# Designing a minibinder for an arsenate reductase family protein

The target is an arsenate reductase family protein.

Target sequence: MALDFYWYPKCGTCRKAKKWLEDHGKEINGIHIAEQPPSKEKLKELYEKSGLELKKFFNTSGQKYRELGLKDKLQSMSEDEQLELLASDGMLIKRPITTDGSKVTVGFKEDQFKTYWL

Starting binder sequence: SDAFDLLNGDMDDITIAMIRQFRRIFDRRGAPDLFERAMREIQRRDDDDGLTYDDIERILRRYLRRL

Here is the predicted structure of the unmutated complex.
Amino acid sequence: MALDFYWYPKCGTCRKAKKWLEDHGKEINGIHIAEQPPSKEKLKELYEKSGLELKKFFNTSGQKYRELGLKDKLQSMSEDEQLELLASDGMLIKRPITTDGSKVTVGFKEDQFKTYWL
Amino acid sequence: SDAFDLLNGDMDDITIAMIRQFRRIFDRRGAPDLFERAMREIQRRDDDDGLTYDDIERILRRYLRRL
């Protein structure tokens, strides 16, 4: 069963995660977060299944995050507003996001990937 | 640097450019090992909570002050 893999191809972390999955025999369905940005509804589903705080879904070291001043604004925004913001610009989304439809990981940590995807 | 290479592709261009400017400074000051230590701290903390541009710059400046 192929994993859905939300990524940005120029992202080195994304490429490393993709290679790691392929080297371990996983098929992946790559979804380019800028060209095919996930809908608000998809982001809500991923967030709810992840068990993570919603702030973990933001690319906090990214230019767009900094330009919008989100470090100071996120805590005053509702979860609905934050999901709408993430859906508005795929460059705000922390990547990669990996899912089989039940489990979700955000980012790449080799020990976490071994636990979740092997 | 191994730590920088791991973070490089996850960051937007402006953060990468800032880190590269710091790397050049550490290199010119003869302290590339100190830059690597700073980047390992950045990687650890980014893994835990996610760092902003300003967080990363602050860490790099703190290590630079040791020179």
């Amino acid at each position: 069963m192929a994993l859905d893999f939300y990524w940005y191809p120029k992202c080195g972390t994304c490429r490393k995660a993709k290679k790691w999955l392929e080297d371990h025999g996983k098929e992946i369905n790559g979804i380019h977060i800028a060209e095919q940005p996930p809908s608000k509804e998809k982001l809500k589903e991923l967030y709810e299944k992840s068990g993570l705080e919603l702030k973990k879904f933001f690319n906090t070291s990214g230019q767009k995050y900094r330009e919008l001043g989100l470090k100071d604004k996120l805590q005053s925004m509702s979860e609905d507003e934050q999901l709408e913001l993430l859906a508005s610009d795929g460059m705000l989304i922390k990547r990669p996001i990996t899912t089989d439809g039940s489990k979700v990981t955000v980012g790449f940590k080799e020990d976490q990937f071994k636990t979740y995807w092997l | 640097s191994d730590a920088f290479d791991l973070l490089n592709g996850d960051m937007d261009d402006i953060t990468i450019a800032m880190i590269r400017q710091f790397r050049r400074i550490f290199d010119r000051r003869g302290a590339p090992d100190l830059f690597e230590r700073a980047m390992r701290e950045i990687q650890r903390r980014d893994d835990d909570d996610g760092l902003t541009y300003d967080d990363i710059e602050r860490i790099l400046r703190r290590y630079l002050r040791r020179l």

Every structure here is a model, and every gain, loss or tie in binding is computed rather than measured.

## Helix 2 of the binder

Q: What effect does I14Y have on the binder's predicted affinity for the target?

A: Predicted affinity rises sharply, and this variant becomes the incumbent, the best design so far. In helix 2, the binder's I14 touches only target Q63, whereas Y14 lies against G62, Q63 and R66 and hydrogen-bonds to R66. The broad ring probably covers this patch better than a short, branched side chain can. The binder's D10 also gains contacts with target F108 and a backbone hydrogen bond with K94.

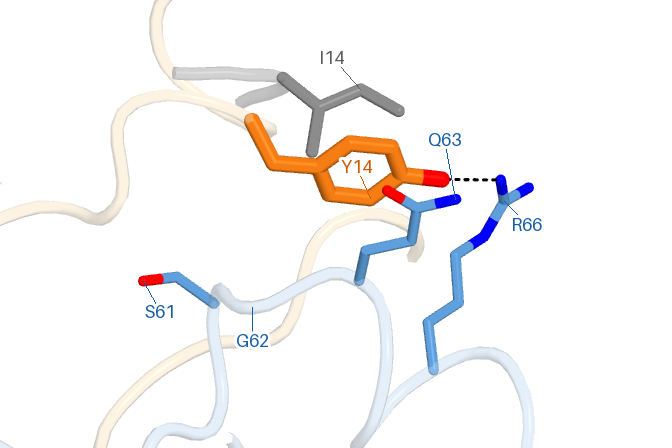
I14Y beside target S61, G62, Q63 and R66, with the old side chain gray, the new one orange and target residues blue. Each close-up shows one of several predicted models, with close polar atoms joined by dashes; the text follows the consensus of the predictions, so the two can differ.

Q: Might a variant with Y14I, E41L and D46L be expected to bind more poorly than the incumbent?

A: Yes, much poorer binding is expected, so Y14 stays. The model cannot place this variant reliably. Restoring isoleucine gives up the ring, while the binder's E41 and D46, both in helix 3, have no stable target contact to lose. Since the starting binder does dock with I14, the two leucines may add to the damage.

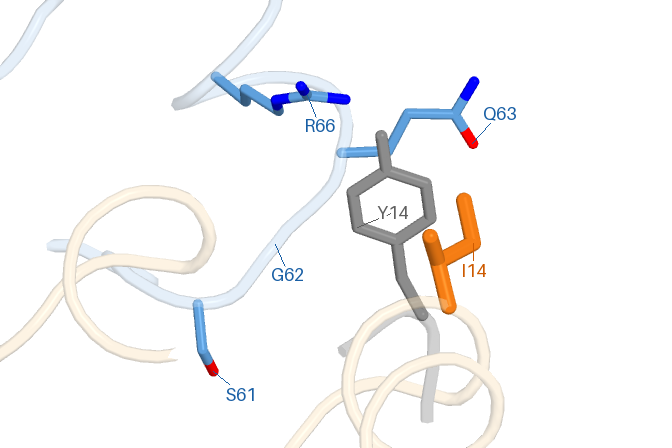
Y14I near target S61, G62, Q63 and R66.

Q: Does Y14R hurt predicted binding?

A: Yes, badly. No dependable binding mode emerges, and the mutation is dropped. Arginine replaces the ring with a flexible, positively charged side chain next to target R66, so repulsion and lost packing are both plausible causes.

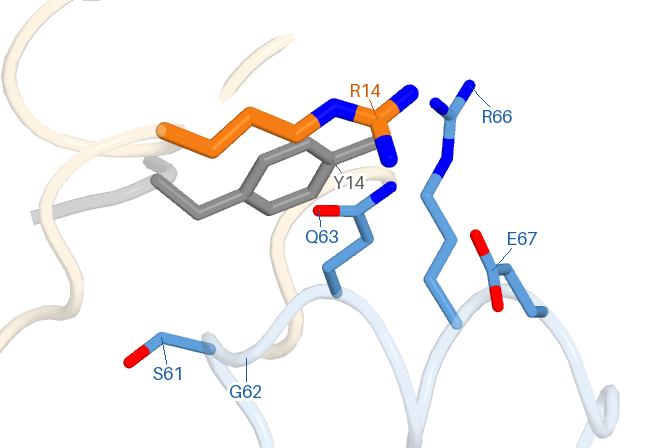
Y14R with target S61, G62, Q63, R66 and E67.

## The binder's loops and neighboring helices

Q: How do D12E, G50V and D55E together affect predicted affinity?

A: It falls steeply, leaving the incumbent in place and the variant without a trustworthy pose. In the incumbent's first loop, D12 hydrogen-bonds with target N59 and S61 and forms a salt bridge with R95. G50, in a later loop, makes a backbone hydrogen bond with target T60, and D55 in helix 4 pairs with target K71. A longer acid at 12 or a branched residue at 50 could disturb a close fit, but this round cannot separate the three mutations.

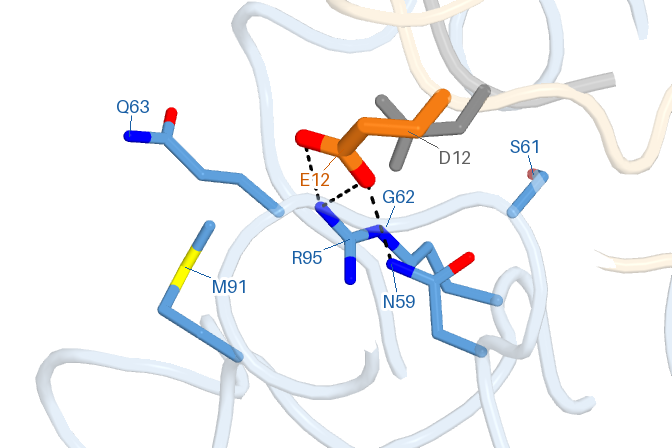
D12E among target N59, S61, G62, Q63, M91 and R95.

Q: Should the N8E, D10Q and M11L variant be expected to bind more weakly?

A: No, it should bind better, and all three mutations join Y14 in the new incumbent. In helix 1, binder E8 only grazes target T13 and K16, as N8 does. Binder Q10 keeps the backbone hydrogen bond with target K94 and rests against K109, but lacks D10's salt bridge with K94 and its contacts with F108. In the loop, L11 touches target S61 just as M11 does. These contacts do not readily explain the gain, and no single mutation can take the credit.

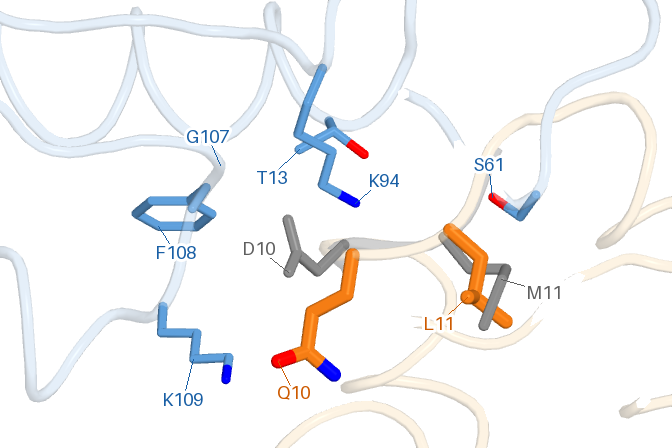
D10Q and M11L near target T13, S61, K94, F108 and K109.

Q: Is D12R harmful to modelled binding?

A: Yes, very, and D12 is retained. The variant finds no convincing position on the target. The binder's D12 nestles against target N59, S61 and G62 while pairing with R95. Arginine probably fails here because it brings both extra bulk and a positive charge to a site suited to a small acid.

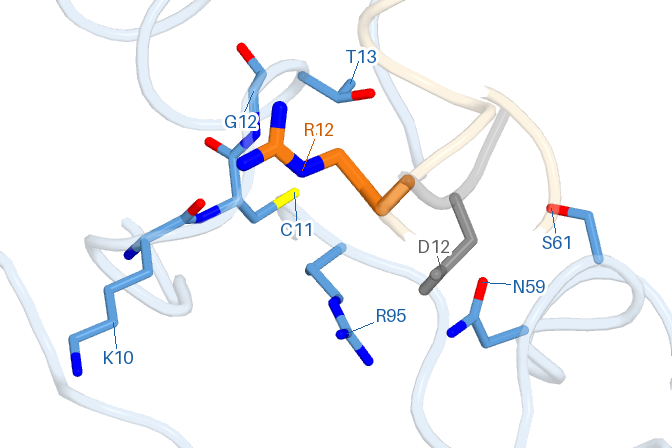
D12R surrounded by target K10, C11, G12, T13, N59, S61 and R95.

## Helix 2 and the surrounding contacts

Q: What does Y14E do to predicted affinity?

A: Affinity is predicted to drop heavily, so the incumbent stands. Glutamate could in principle pair with target R66, yet the model settles on no reliable complex. With both charges faring badly at binder position 14, the ring's coverage of target G62, Q63 and R66 seems to matter more than charge pairing.

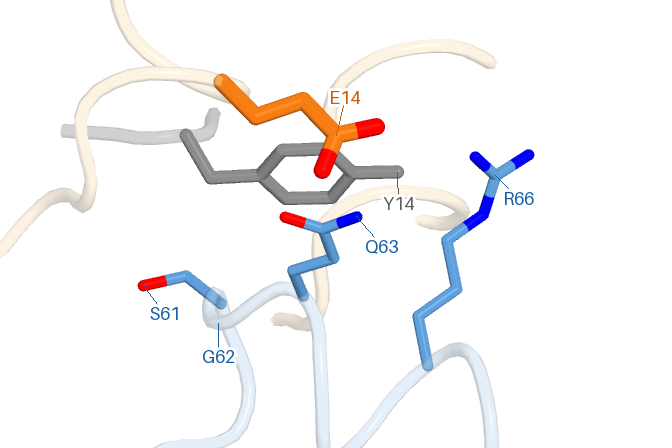
Y14E facing target S61, G62, Q63 and R66.

Q: Might T15A, M39L and G50D together be expected to weaken binding?

A: No, binding should be similar, and the set is not carried forward. In helix 2, binder A15 loses T15's hydrogen bond to the backbone of target S61 and only brushes that residue. Position 39 in helix 3 makes no lasting target contact either way. Binder D50 preserves the backbone hydrogen bond with target T60 and adds a salt bridge with K56. Meanwhile, binder L11 lets go of target S61, and binder D49 loses its salt bridge with K55. Gains and losses may cancel.

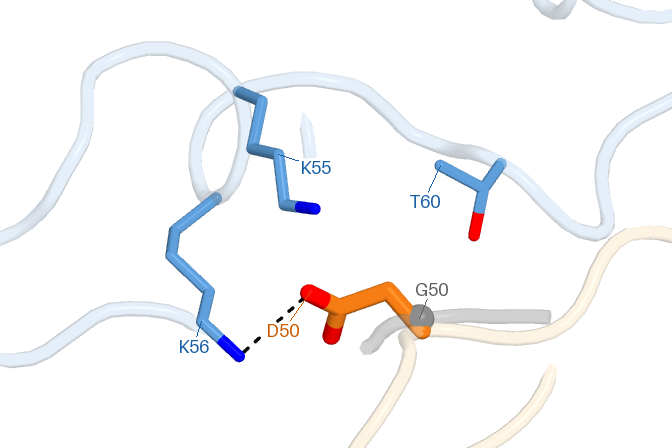
G50D beside target K55, K56 and T60.

Q: Do G9T, D13Y and Y14T hurt the binder's predicted binding?

A: Yes, severely. The docking becomes uncertain and all three are discarded. In the incumbent, G9 of helix 1 makes a backbone hydrogen bond with target T13, and D13 of helix 2 skims target K10, C11 and G12. Larger residues might crowd either spot, although replacing the Y14 ring with a small threonine could account for much of the loss.

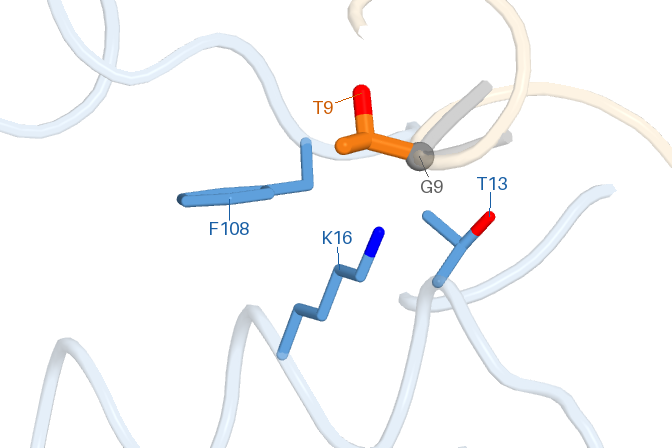
G9T near target T13, K16 and F108.

Q: What is the combined effect of Y14F, D49E and D54E on predicted affinity?

A: It decreases greatly, and the incumbent holds. The binder shifts on the target, with F14 touching only R66. In the loop, E49 loses D49's salt bridge with target K55, while E54 in helix 4 keeps D54's salt bridge with R66. Binder Q10 leaves target K94 and K109 for C11, and binder D12 loses its hydrogen bond with N59. New contacts from binder L6 to target T13 and K16 apparently do not compensate. This round alone cannot say which mutation causes the shift.

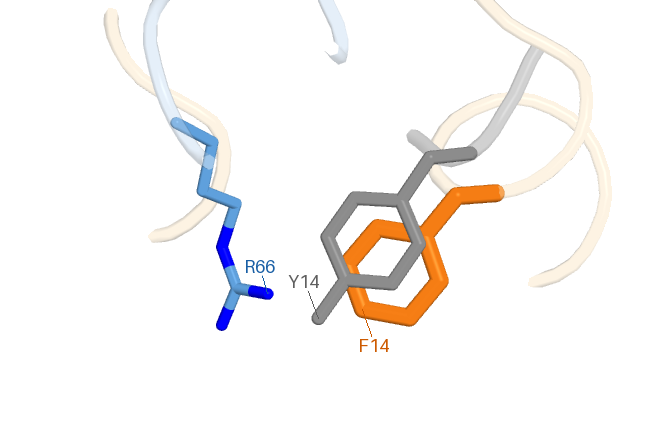
Y14F next to target R66.

## The loop beside target T60

Q: Would the L51I variant be expected to bind more poorly?

A: Yes, far more poorly, so L51 remains. Both residues make the same backbone hydrogen bond with target T60, and binder E8 even gains a salt bridge with target K16. The contacts therefore do not explain the loss. One possibility is that isoleucine, which branches close to the backbone, suits the loop's shape less well.

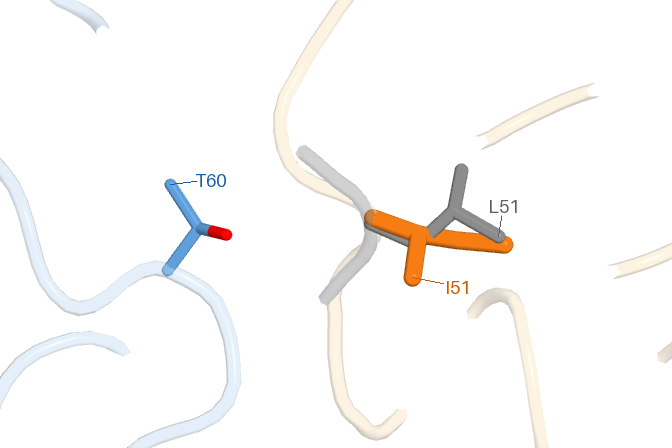
L51I alongside target T60.

Q: Does L51F hurt predicted binding?

A: Yes, though less than L51I, and it too is set aside. Binder F51 keeps the hydrogen bond with target T60 and adds one between its backbone and that of S61, while binder E8 again pairs with target K16. However, binder G50 loses its own hydrogen bond with T60. Taken together, the two substitutions suggest that leucine's particular shape supports this loop.

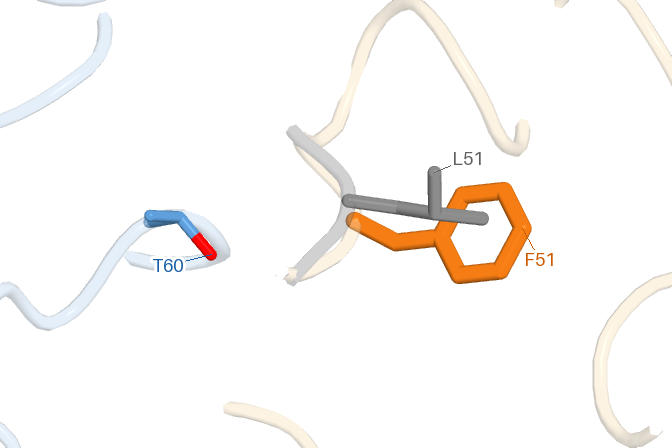
L51F alongside target T60.

## Around target R66

Q: How does predicted affinity respond to Y14D, D48W and D54Q?

A: It declines sharply, with no credible pose, and the incumbent is unchanged. The variant alters two of the binder's partners for target R66, removing the Y14 ring and the D54 charge. It also puts a bulky tryptophan at position 48 in helix 3, where aspartate makes a backbone hydrogen bond with target K56. Any of these could contribute.

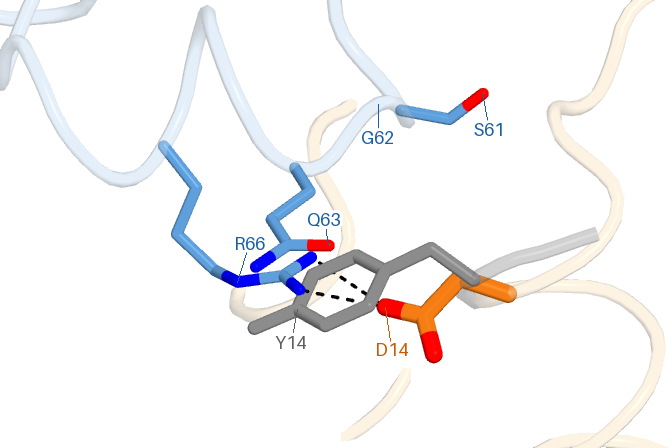
Y14D near target S61, G62, Q63 and R66.

Q: Might D54W be expected to give a weaker binder?

A: Yes, a much weaker one is expected, so D54 is kept. The model offers no reliable placement. Tryptophan can stack against arginine, but here it replaces a salt bridge with target R66. The lost charge, the added bulk or both are likely responsible.

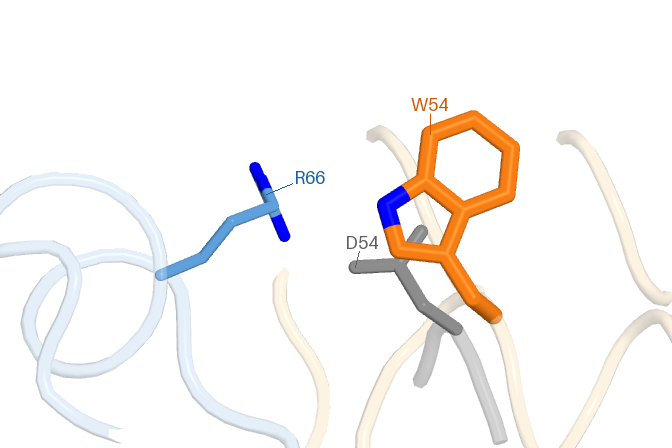
D54W beside target R66.

## Helices 1, 2 and 4

Q: Do D5N, G9S and D55E hurt modelled binding?

A: No, it is essentially unchanged, and the incumbent stays. Binder N5 in helix 1 grazes target K16, as D5 does. Binder S9 retains the backbone hydrogen bond with target T13 and also touches F108. Binder E55 keeps the salt bridge with target K71, and the like-charge approach of binder R58 to K71 disappears. Tolerance of D55E here points to D12E or G50V as the likelier trouble in the earlier round that combined them.

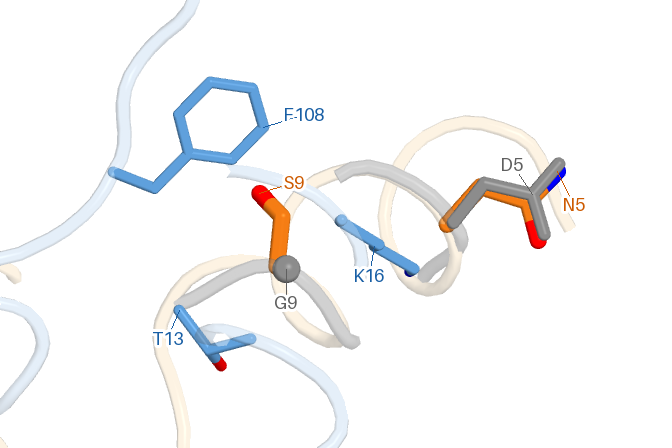
G9S and D5N near target T13, K16 and F108.

Q: What effect does Y14F alone have on predicted affinity?

A: It has no discernible effect, and Y14 is retained. Binder F14 still lies against target G62, Q63 and R66, losing only the hydrogen bond with R66. The ring thus appears to matter more than the hydroxyl. This also implicates D49E, D54E or the combination of mutations in the earlier shifted pose.

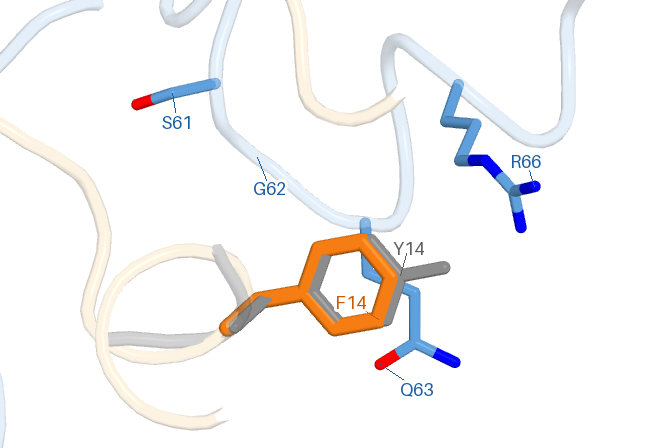
Y14F against target S61, G62, Q63 and R66.

## The final design and the target's preferences

The best design carries N8E, D10Q, M11L and I14Y. It has a confidently modelled interface and is predicted to bind far better than the starting binder.

Final binder sequence: SDAFDLLEGQLDDYTIAMIRQFRRIFDRRGAPDLFERAMREIQRRDDDDGLTYDDIERILRRYLRRL

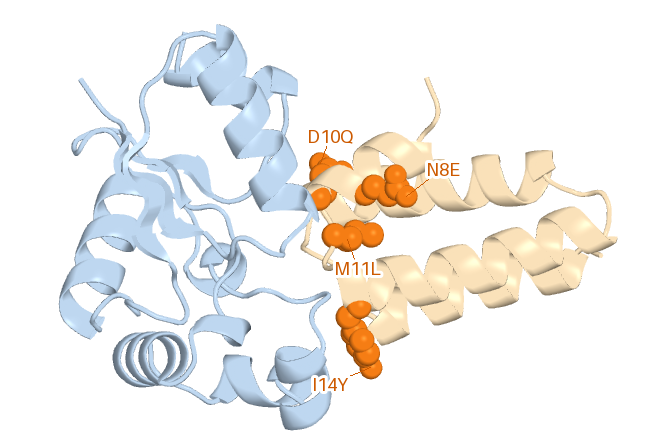
The final complex, with the target pale blue, the binder pale orange and side chains that differ from the start as orange spheres.

The predictions favor an aromatic ring, tyrosine or phenylalanine, at binder position 14 to cover target G62, Q63 and R66. They favor aspartate at 12, between target N59, S61 and R95, and leucine at 51, whose backbone meets target T60. Binder acids at 47, 49, 54 and 55 complement target K109, K55, R66 and K71, respectively. E8, Q10 and L11 are favored as a set, while S9, D50 and E55 appear tolerated in the combinations tried.

The predictions argue against charged or small residues at binder position 14, arginine at 12, isoleucine or phenylalanine at 51, and tryptophan at 54. Lengthening the acids at 12, 49 or 54 also looks risky, although those mutations are tested only alongside others.